User: The target is a phage protein from Bacteroidales, possibly just one domain of it: MSTIIRKQVNAFNWIEVNDFSKIINRKKYDTATAELLLWEYIDTEKSEIAEWGYHKAVFLFQKKNGEFFSYMVGFDSLHIDNFLLITRHQLTPLSENETKDFVEKYGDGEDYEKIFGEVEE

The starting minibinder is: SELEEQFEEVKRIIKPIAEYLVRLYLGDDPSNLSVPVKIEKTDEGYEITAIVDYKGHRLESNVKVEEFVRNSILQAVADNIIEFLESL

Folding the sequences together gives this model.
């Protein structure tokens, strides 16, 4: 089982996000063969816990054919030491505009310009 | 034994996982949820079976692993429960 990331998220816990693939509209989206462009780990506020748990990891991938997709993963420890349960995950194909929105939300200006080219001030 | 303690730890954790996931995916009260769990050593490793019965819908989750790794087993069982709840 290959992994996208493994990262320590607090003094006692690691997250480990394995590669994932899905067929959507007869096209394959596979994190193991796509290029990871950007990812972010987010401690969520309690109000978001009902949807994604305490923690969220978001990933932006680009397929070899240039198409973009996101992969989002929610986590919760359930108050169990050294444990983060993946409670939700979602792979979503993205249009170019949706990808720009994703990068504006989760990345910085350097991330945006690396992916889409320089923008005017 | 150490192995028996590991079996009992996994058994103890699966019910809270199922209860959490019922709340998360269905927005429902998991009070009275029954989640019997059986763990067997096999020739090829271990087999973990969890039964989730929710309002007349029944999942039999069966996870087969070569090595007994707590977090991997718990996640595999949880994945089966998530798929089940999403199908409701």
């Amino acid at each position: 089982m290959s992994t996208i990331i493994r990262k320590q998220v607090n003094a006692f816990n690691w997250i480990e996000v394995n590669d994932f693939s899905k067929i959507i509209n007869r096209k394959k989206y596979d994190t193991a063969t796509a290029e990871l462009l950007l990812w972010e780990y987010i401690d969520t506020e309690k109000s978001e816990i009902a949807e994604w748990g305490y923690h969220k990891a978001v990933f932006l991938f680009q397929k070899k054919n240039g198409e973009f997709f996101s992969y989002m993963v929610g986590f919760d420890s359930l108050h169990i030491d050294n444990f983060l349960l993946i409670t939700r995950h979602q792979l979503t194909p993205l249009s170019e505009n949706e990808t720009k929105d994703f990068v504006e939300k989760y990345g910085d200006g350097e991330d945006y310009e690396k992916i889409f080219g320089e923008v005017e001030e | 034994s150490e192995l028996e303690e590991q079996f009992e730890e996994v058994k103890r954790i699966i019910k809270p996982i199922a209860e959490y996931l019922v709340r998360l995916y269905l927005g429902d009260d998991p009070s009275n949820l029954s989640v019997p769990v059986k763990i067997e050593k096999t020739d090829e490793g271990y087999e973990i079976t969890a039964i989730v019965d929710y309002k007349g819908h029944r999942l039999e989750s069966n996870v087969k692993v070569e090595e007994f790794v707590r977090n991997s087993i718990l996640q595999a069982v949880a994945d089966n429960i998530i798929e089940f709840l999403e199908s409701l």

All structures and binding changes here are computed predictions, not laboratory measurements.

Could L24K, in helix 1, cost the binder some of its grip on the target?

Expert: Yes, the predicted grip loosens greatly. L24 rests against target T87, and the mutant has no reliable bound position. Lysine alone apparently cannot replace that packing here. The starting design remains the template, the best design so far and the one each new mutant is built on.

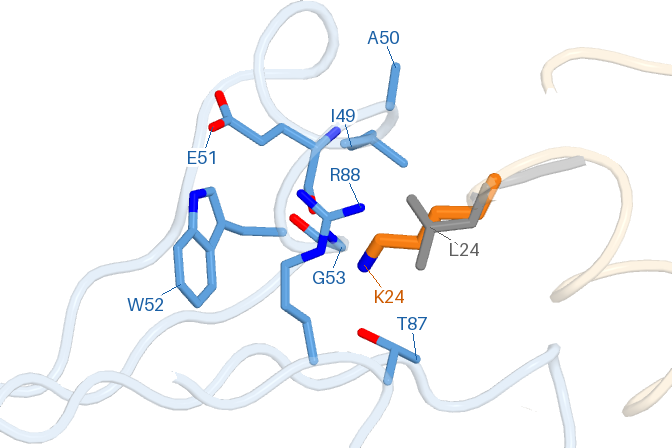
L24K overlaid on the template's pose near target T87 and R88, with the old side chain gray, the new one orange and target residues blue. Each close-up shows one of several predicted models, with close polar atoms joined by dashes; the text follows the consensus of the predictions, so the two can differ.

User: Can you tell me whether L24Y improves or worsens binding?

Expert: Neither; it looks neutral in the prediction. Packing against target T87 gives way to a hydrogen bond with target R88, plausibly an even trade. The template keeps L24.

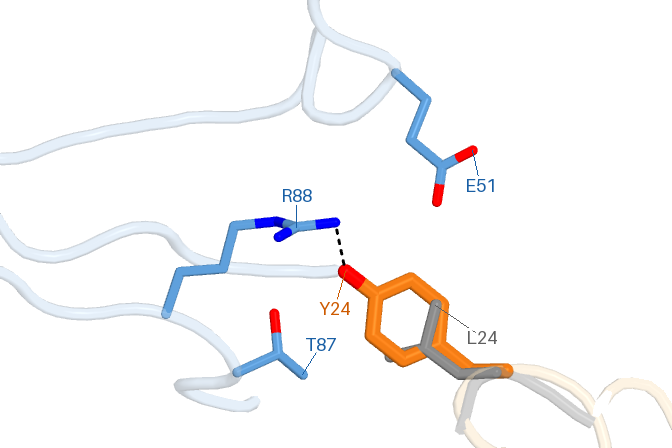
L24Y near target E51, T87 and R88, with the template overlaid on the mutant's pose.

User: Is the interaction likely to be reinforced by P16K?

Expert: Yes, it is predicted to be reinforced. P16 has no stable contact with the target, and lysine only grazes target L78, so contacts explain little. Proline disrupts helical hydrogen bonding, and replacing it may steady helix 1. P16K joins the template.

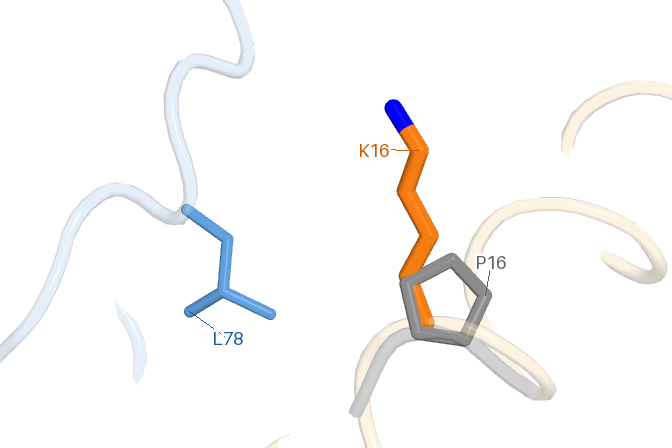
P16K beside target L78.

User: Would I13F together with I17F hurt how this binder sticks?

Expert: Yes, the pair is predicted to hurt badly. On helix 1, I13 lies against target I80 and I17 against target L85, but the mutant cannot be placed with confidence. The rings may be too bulky for this hydrophobic patch, though neither substitution can be blamed individually.

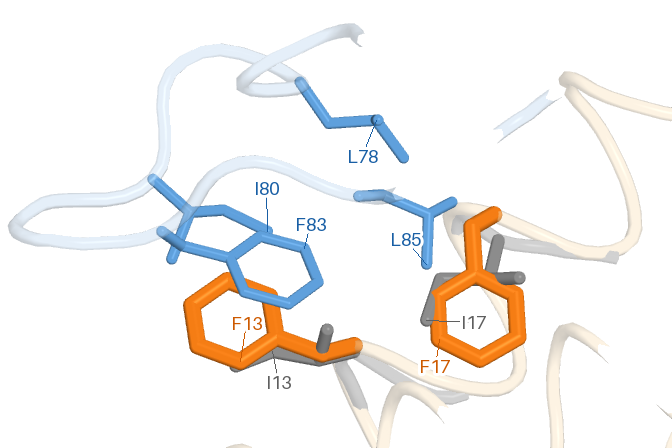
I13F and I17F overlaid on the template's pose near target L78, I80, F83 and L85.

User: Could A78F, in helix 2, loosen the binder's hold?

Expert: Yes, the modelled hold weakens sharply. The small methyl group of A78 fits against target L85, whereas phenylalanine leaves no convincing binding mode. There is probably too little room for a ring.

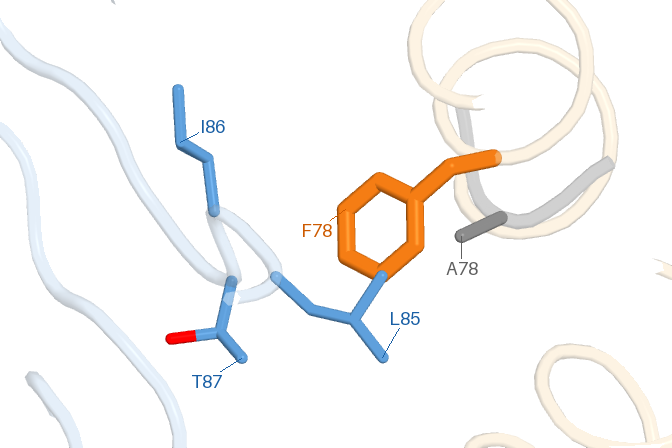
A78F beside target L85, I86 and T87.

User: Does L21S improve or worsen binding?

Expert: It worsens predicted binding greatly. L21, in helix 1, leans on target T87, and with serine the binder's placement becomes uncertain. A short polar side chain presumably cannot fill the space leucine occupies.

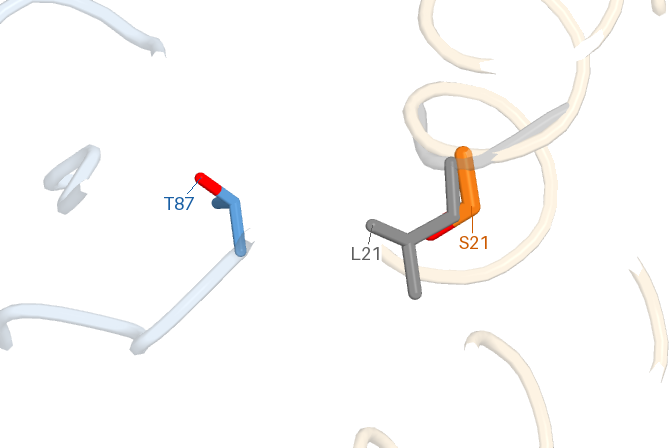
L21S overlaid on the template's pose near target T87.

User: Are Y25F and Q75L together likely to reinforce the interaction?

Expert: No, they are expected to undermine it severely. Binder Y25 hydrogen-bonds to the backbone of target T87 and touches target R88, while binder Q75 lies against target I86 and bonds to its backbone. Neither new side chain can form such bonds, which may be why no dependable complex emerges. Their separate effects are unknown.

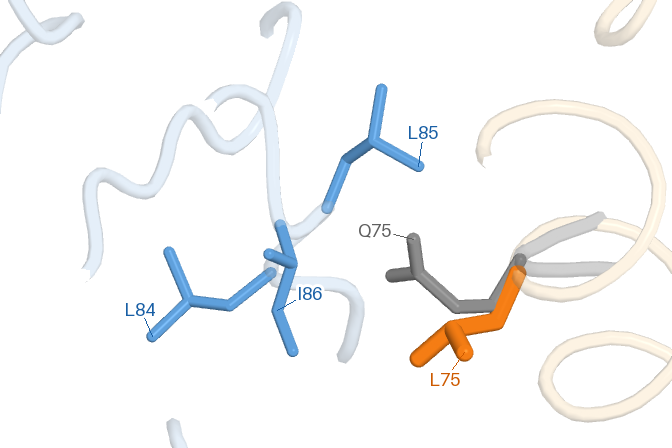
Q75L overlaid on the template's pose near target L84, L85 and I86.

User: Would I82Y hurt how the binder sticks?

Expert: Yes, it's predicted to hurt a great deal. I82, in helix 2, sits against target T87, while tyrosine finds no lasting partner. Binder Y20, Y25 and A78 also lose their packing with target T87, R88 and L85, respectively, although binder S72 gains a hydrogen bond to target E16. The larger ring may nudge the helices out of place.

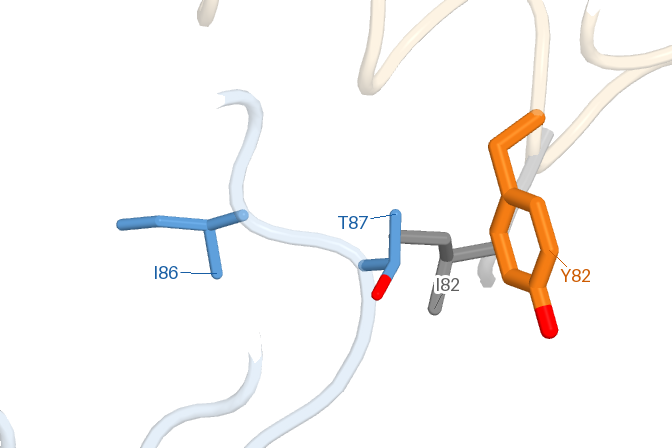
I82Y beside target I86 and T87.

User: Could Y20Q cost the binder some grip?

Expert: Yes, the computed grip falls steeply. Y20, in helix 1, hydrogen-bonds to target D76 and nestles against target D76, L78 and T87. The mutant has no trustworthy docking position. Glutamine can hydrogen-bond too, so the ring's shape and rigidity may be what is missing.

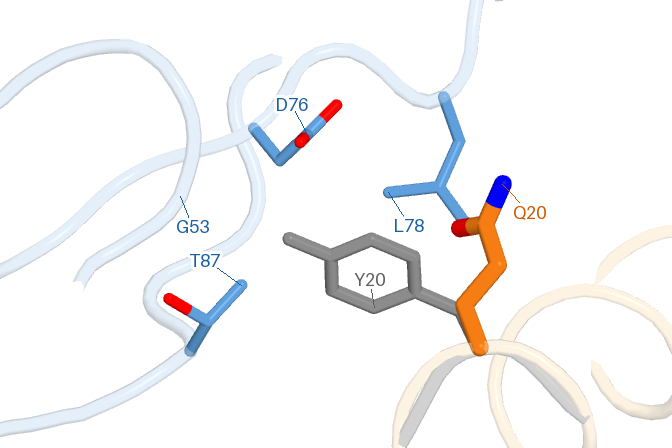
Y20Q overlaid on the template's pose near target D76, L78 and T87.

User: Can you tell me whether K16M makes binding better or worse?

Expert: Neither; predicted binding is about the same. Lysine's glancing contact with target L78 is replaced by methionine packing against target I80, while binder Y25 loses its contact with target R88. This fits the idea that removing proline matters more than which side chain replaces it. K16 stays.

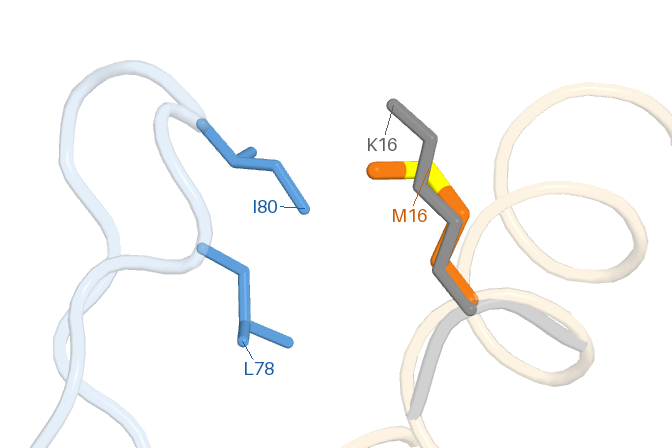
K16M beside target L78 and I80.

User: Is L74K likely to strengthen the interaction?

Expert: No, it is predicted to weaken it greatly. L74, in helix 2, presses against target F83, and the mutant lacks a well-defined bound arrangement. A charged side chain is probably a poor partner for that nonpolar ring.

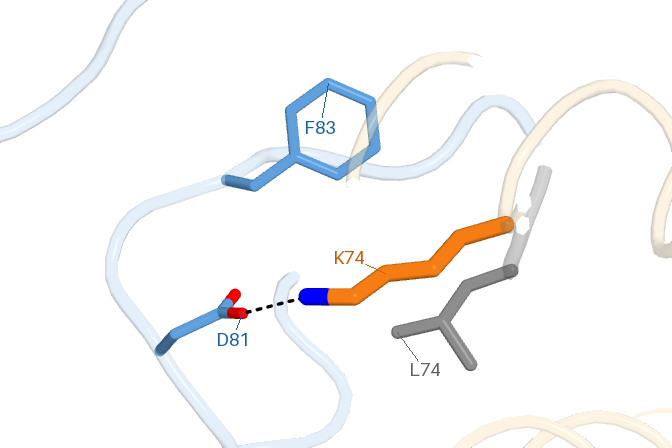
L74K beside target D81 and F83.

User: Would Y20H hurt binding?

Expert: No, it's predicted to help, actually. Histidine keeps the hydrogen bond to target D76 and the packing with target D76 and L78, but gives up target T87. Target L85 now packs with binder L21 instead of I17 and A78, and binder Y25 loses target R88. Given the glutamine result, a compact ring that can hydrogen-bond seems to suit this spot. Y20H enters the template.

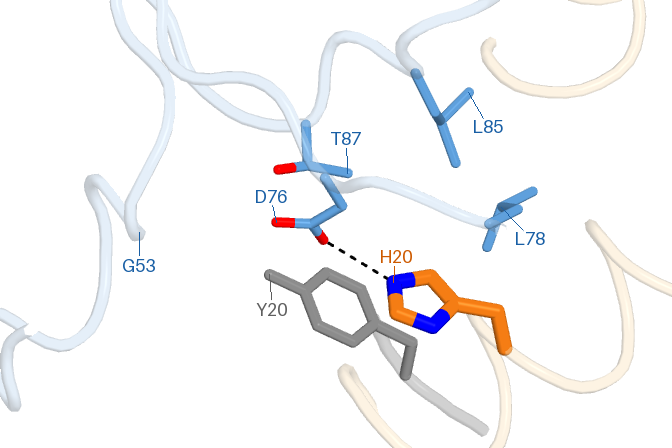
Y20H among target D76, L78, L85 and T87.

User: Could I13L plus A78G cost the binder some of its grip?

Expert: Yes, the predicted grip is far looser. Leucine preserves the contact with target I80, but glycine loses alanine's light touch on target L85. Binder I17 comes away from target L78 and F83, while binder I82 gains packing with target T87. Glycine may destabilize helix 2, though this mutant cannot separate the two substitutions.

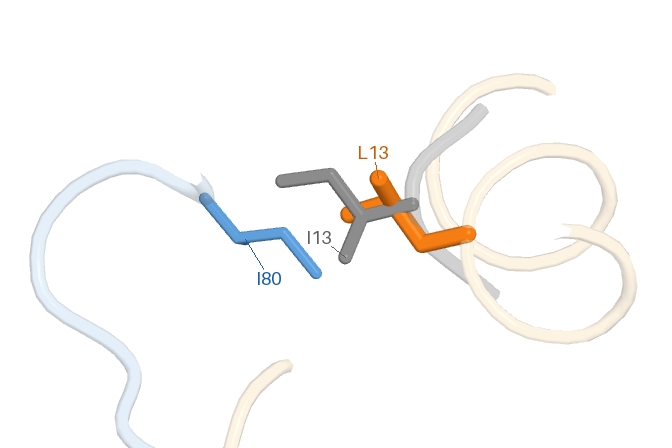
I13L beside target I80.

User: Does L24K combined with S72R improve or worsen binding?

Expert: It improves predicted binding. Binder K24 retains leucine's packing with target T87, and adds packing and a salt bridge with target D76. On helix 2, S72 only brushes target E16, whereas arginine forms a salt bridge with it. Binder I82 also gains contact with target T87. The bridges seem to outweigh the like charges nearby, target R88 by K24 and target R6 by R72.

L24K alone fares badly in the starting design, so context matters, but the difference could come from S72R, P16K or Y20H. Both new substitutions are carried forward.

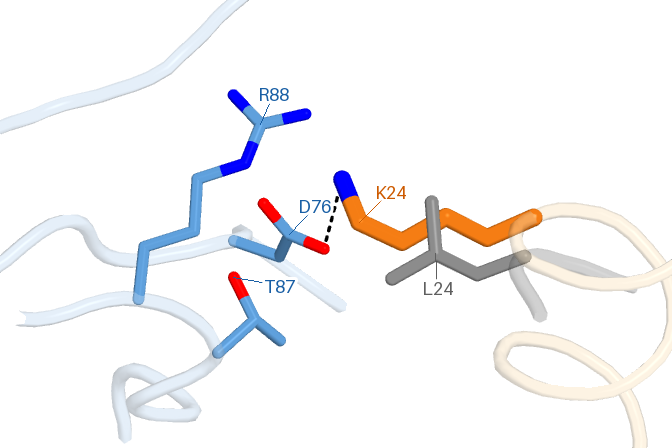
L24K among target D76, T87 and R88.

User: Is the interaction likely to be reinforced by A78G alone?

Expert: No, the modelled interaction is much weaker. A78 only skims target L85, yet with glycine the binder has no reliable placement. So faint a contact hardly explains the loss, which suggests that alanine also supports the helix. A78G could therefore account for the result of its earlier pairing with I13L.

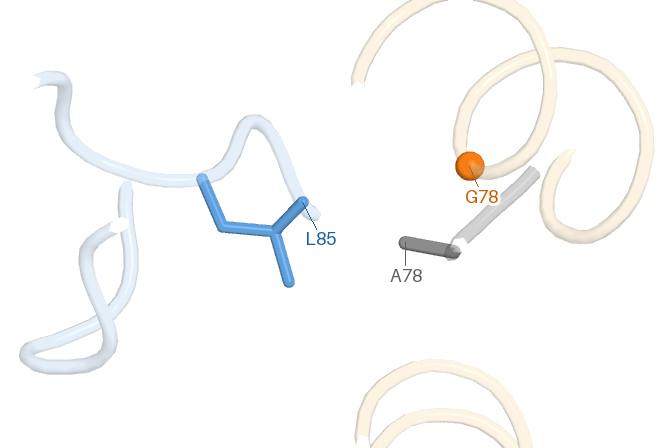
A78G beside target L85.

User: Would R72Q with Q75K hurt how the binder sticks?

Expert: Yes, they're predicted to hurt severely, and the binder docks differently. Q72 has no consistent contact to replace the salt bridge with target E16. K75 loses the packing and backbone hydrogen bond with target I86, and merely brushes target L78. Either loss could be responsible, and the template is unchanged.

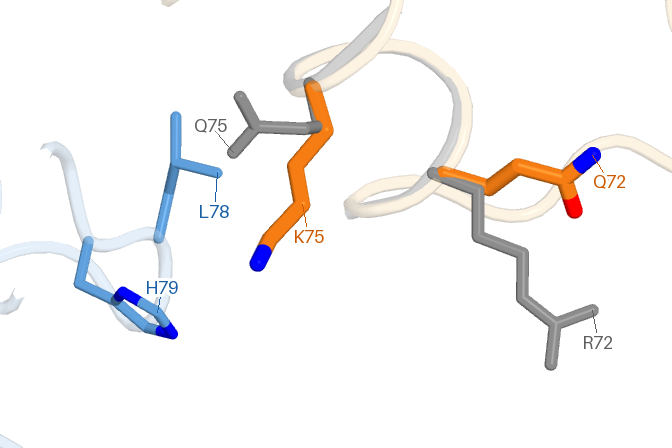
R72Q and Q75K with target L78 and H79, the template overlaid on the mutant's pose.

User: Which design is best overall?

Expert: The one carrying P16K, Y20H, L24K and S72R, which has a confidently modelled interface and is predicted to bind far better than the start: SELEEQFEEVKRIIKKIAEHLVRKYLGDDPSNLSVPVKIEKTDEGYEITAIVDYKGHRLESNVKVEEFVRNRILQAVADNIIEFLESL

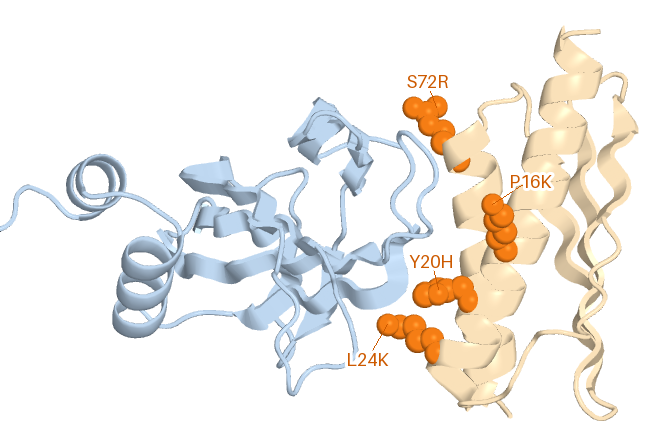
The final complex, with the target pale blue, the binder pale orange and the substituted side chains as orange spheres.

User: What does this target want from a binder?

Expert: The predictions favor aliphatic side chains along the target's hydrophobic loop and adjoining strand: binder I13 on target I80, I17 on L78 and F83, L74 on F83, L21 on L85, and I82 on T87. Binder Y25, R70, N71 and Q75 add hydrogen bonds to the target backbone at T87, D81, N82 and I86, respectively, though none is tested alone.

They also favor a hydrogen-bonding ring at binder position 20, preferably histidine, facing target D76, and K24 together with R72 to pair with target D76 and E16. On the binder, position 16 does better with a helix-friendly residue than with proline, and position 78 prefers alanine to glycine or phenylalanine.

The predictions argue against rings at binder position 82 or at 13 and 17 together, serine at 21, lysine at 74, and removing the hydrogen-bonding groups at 25 and 75 together.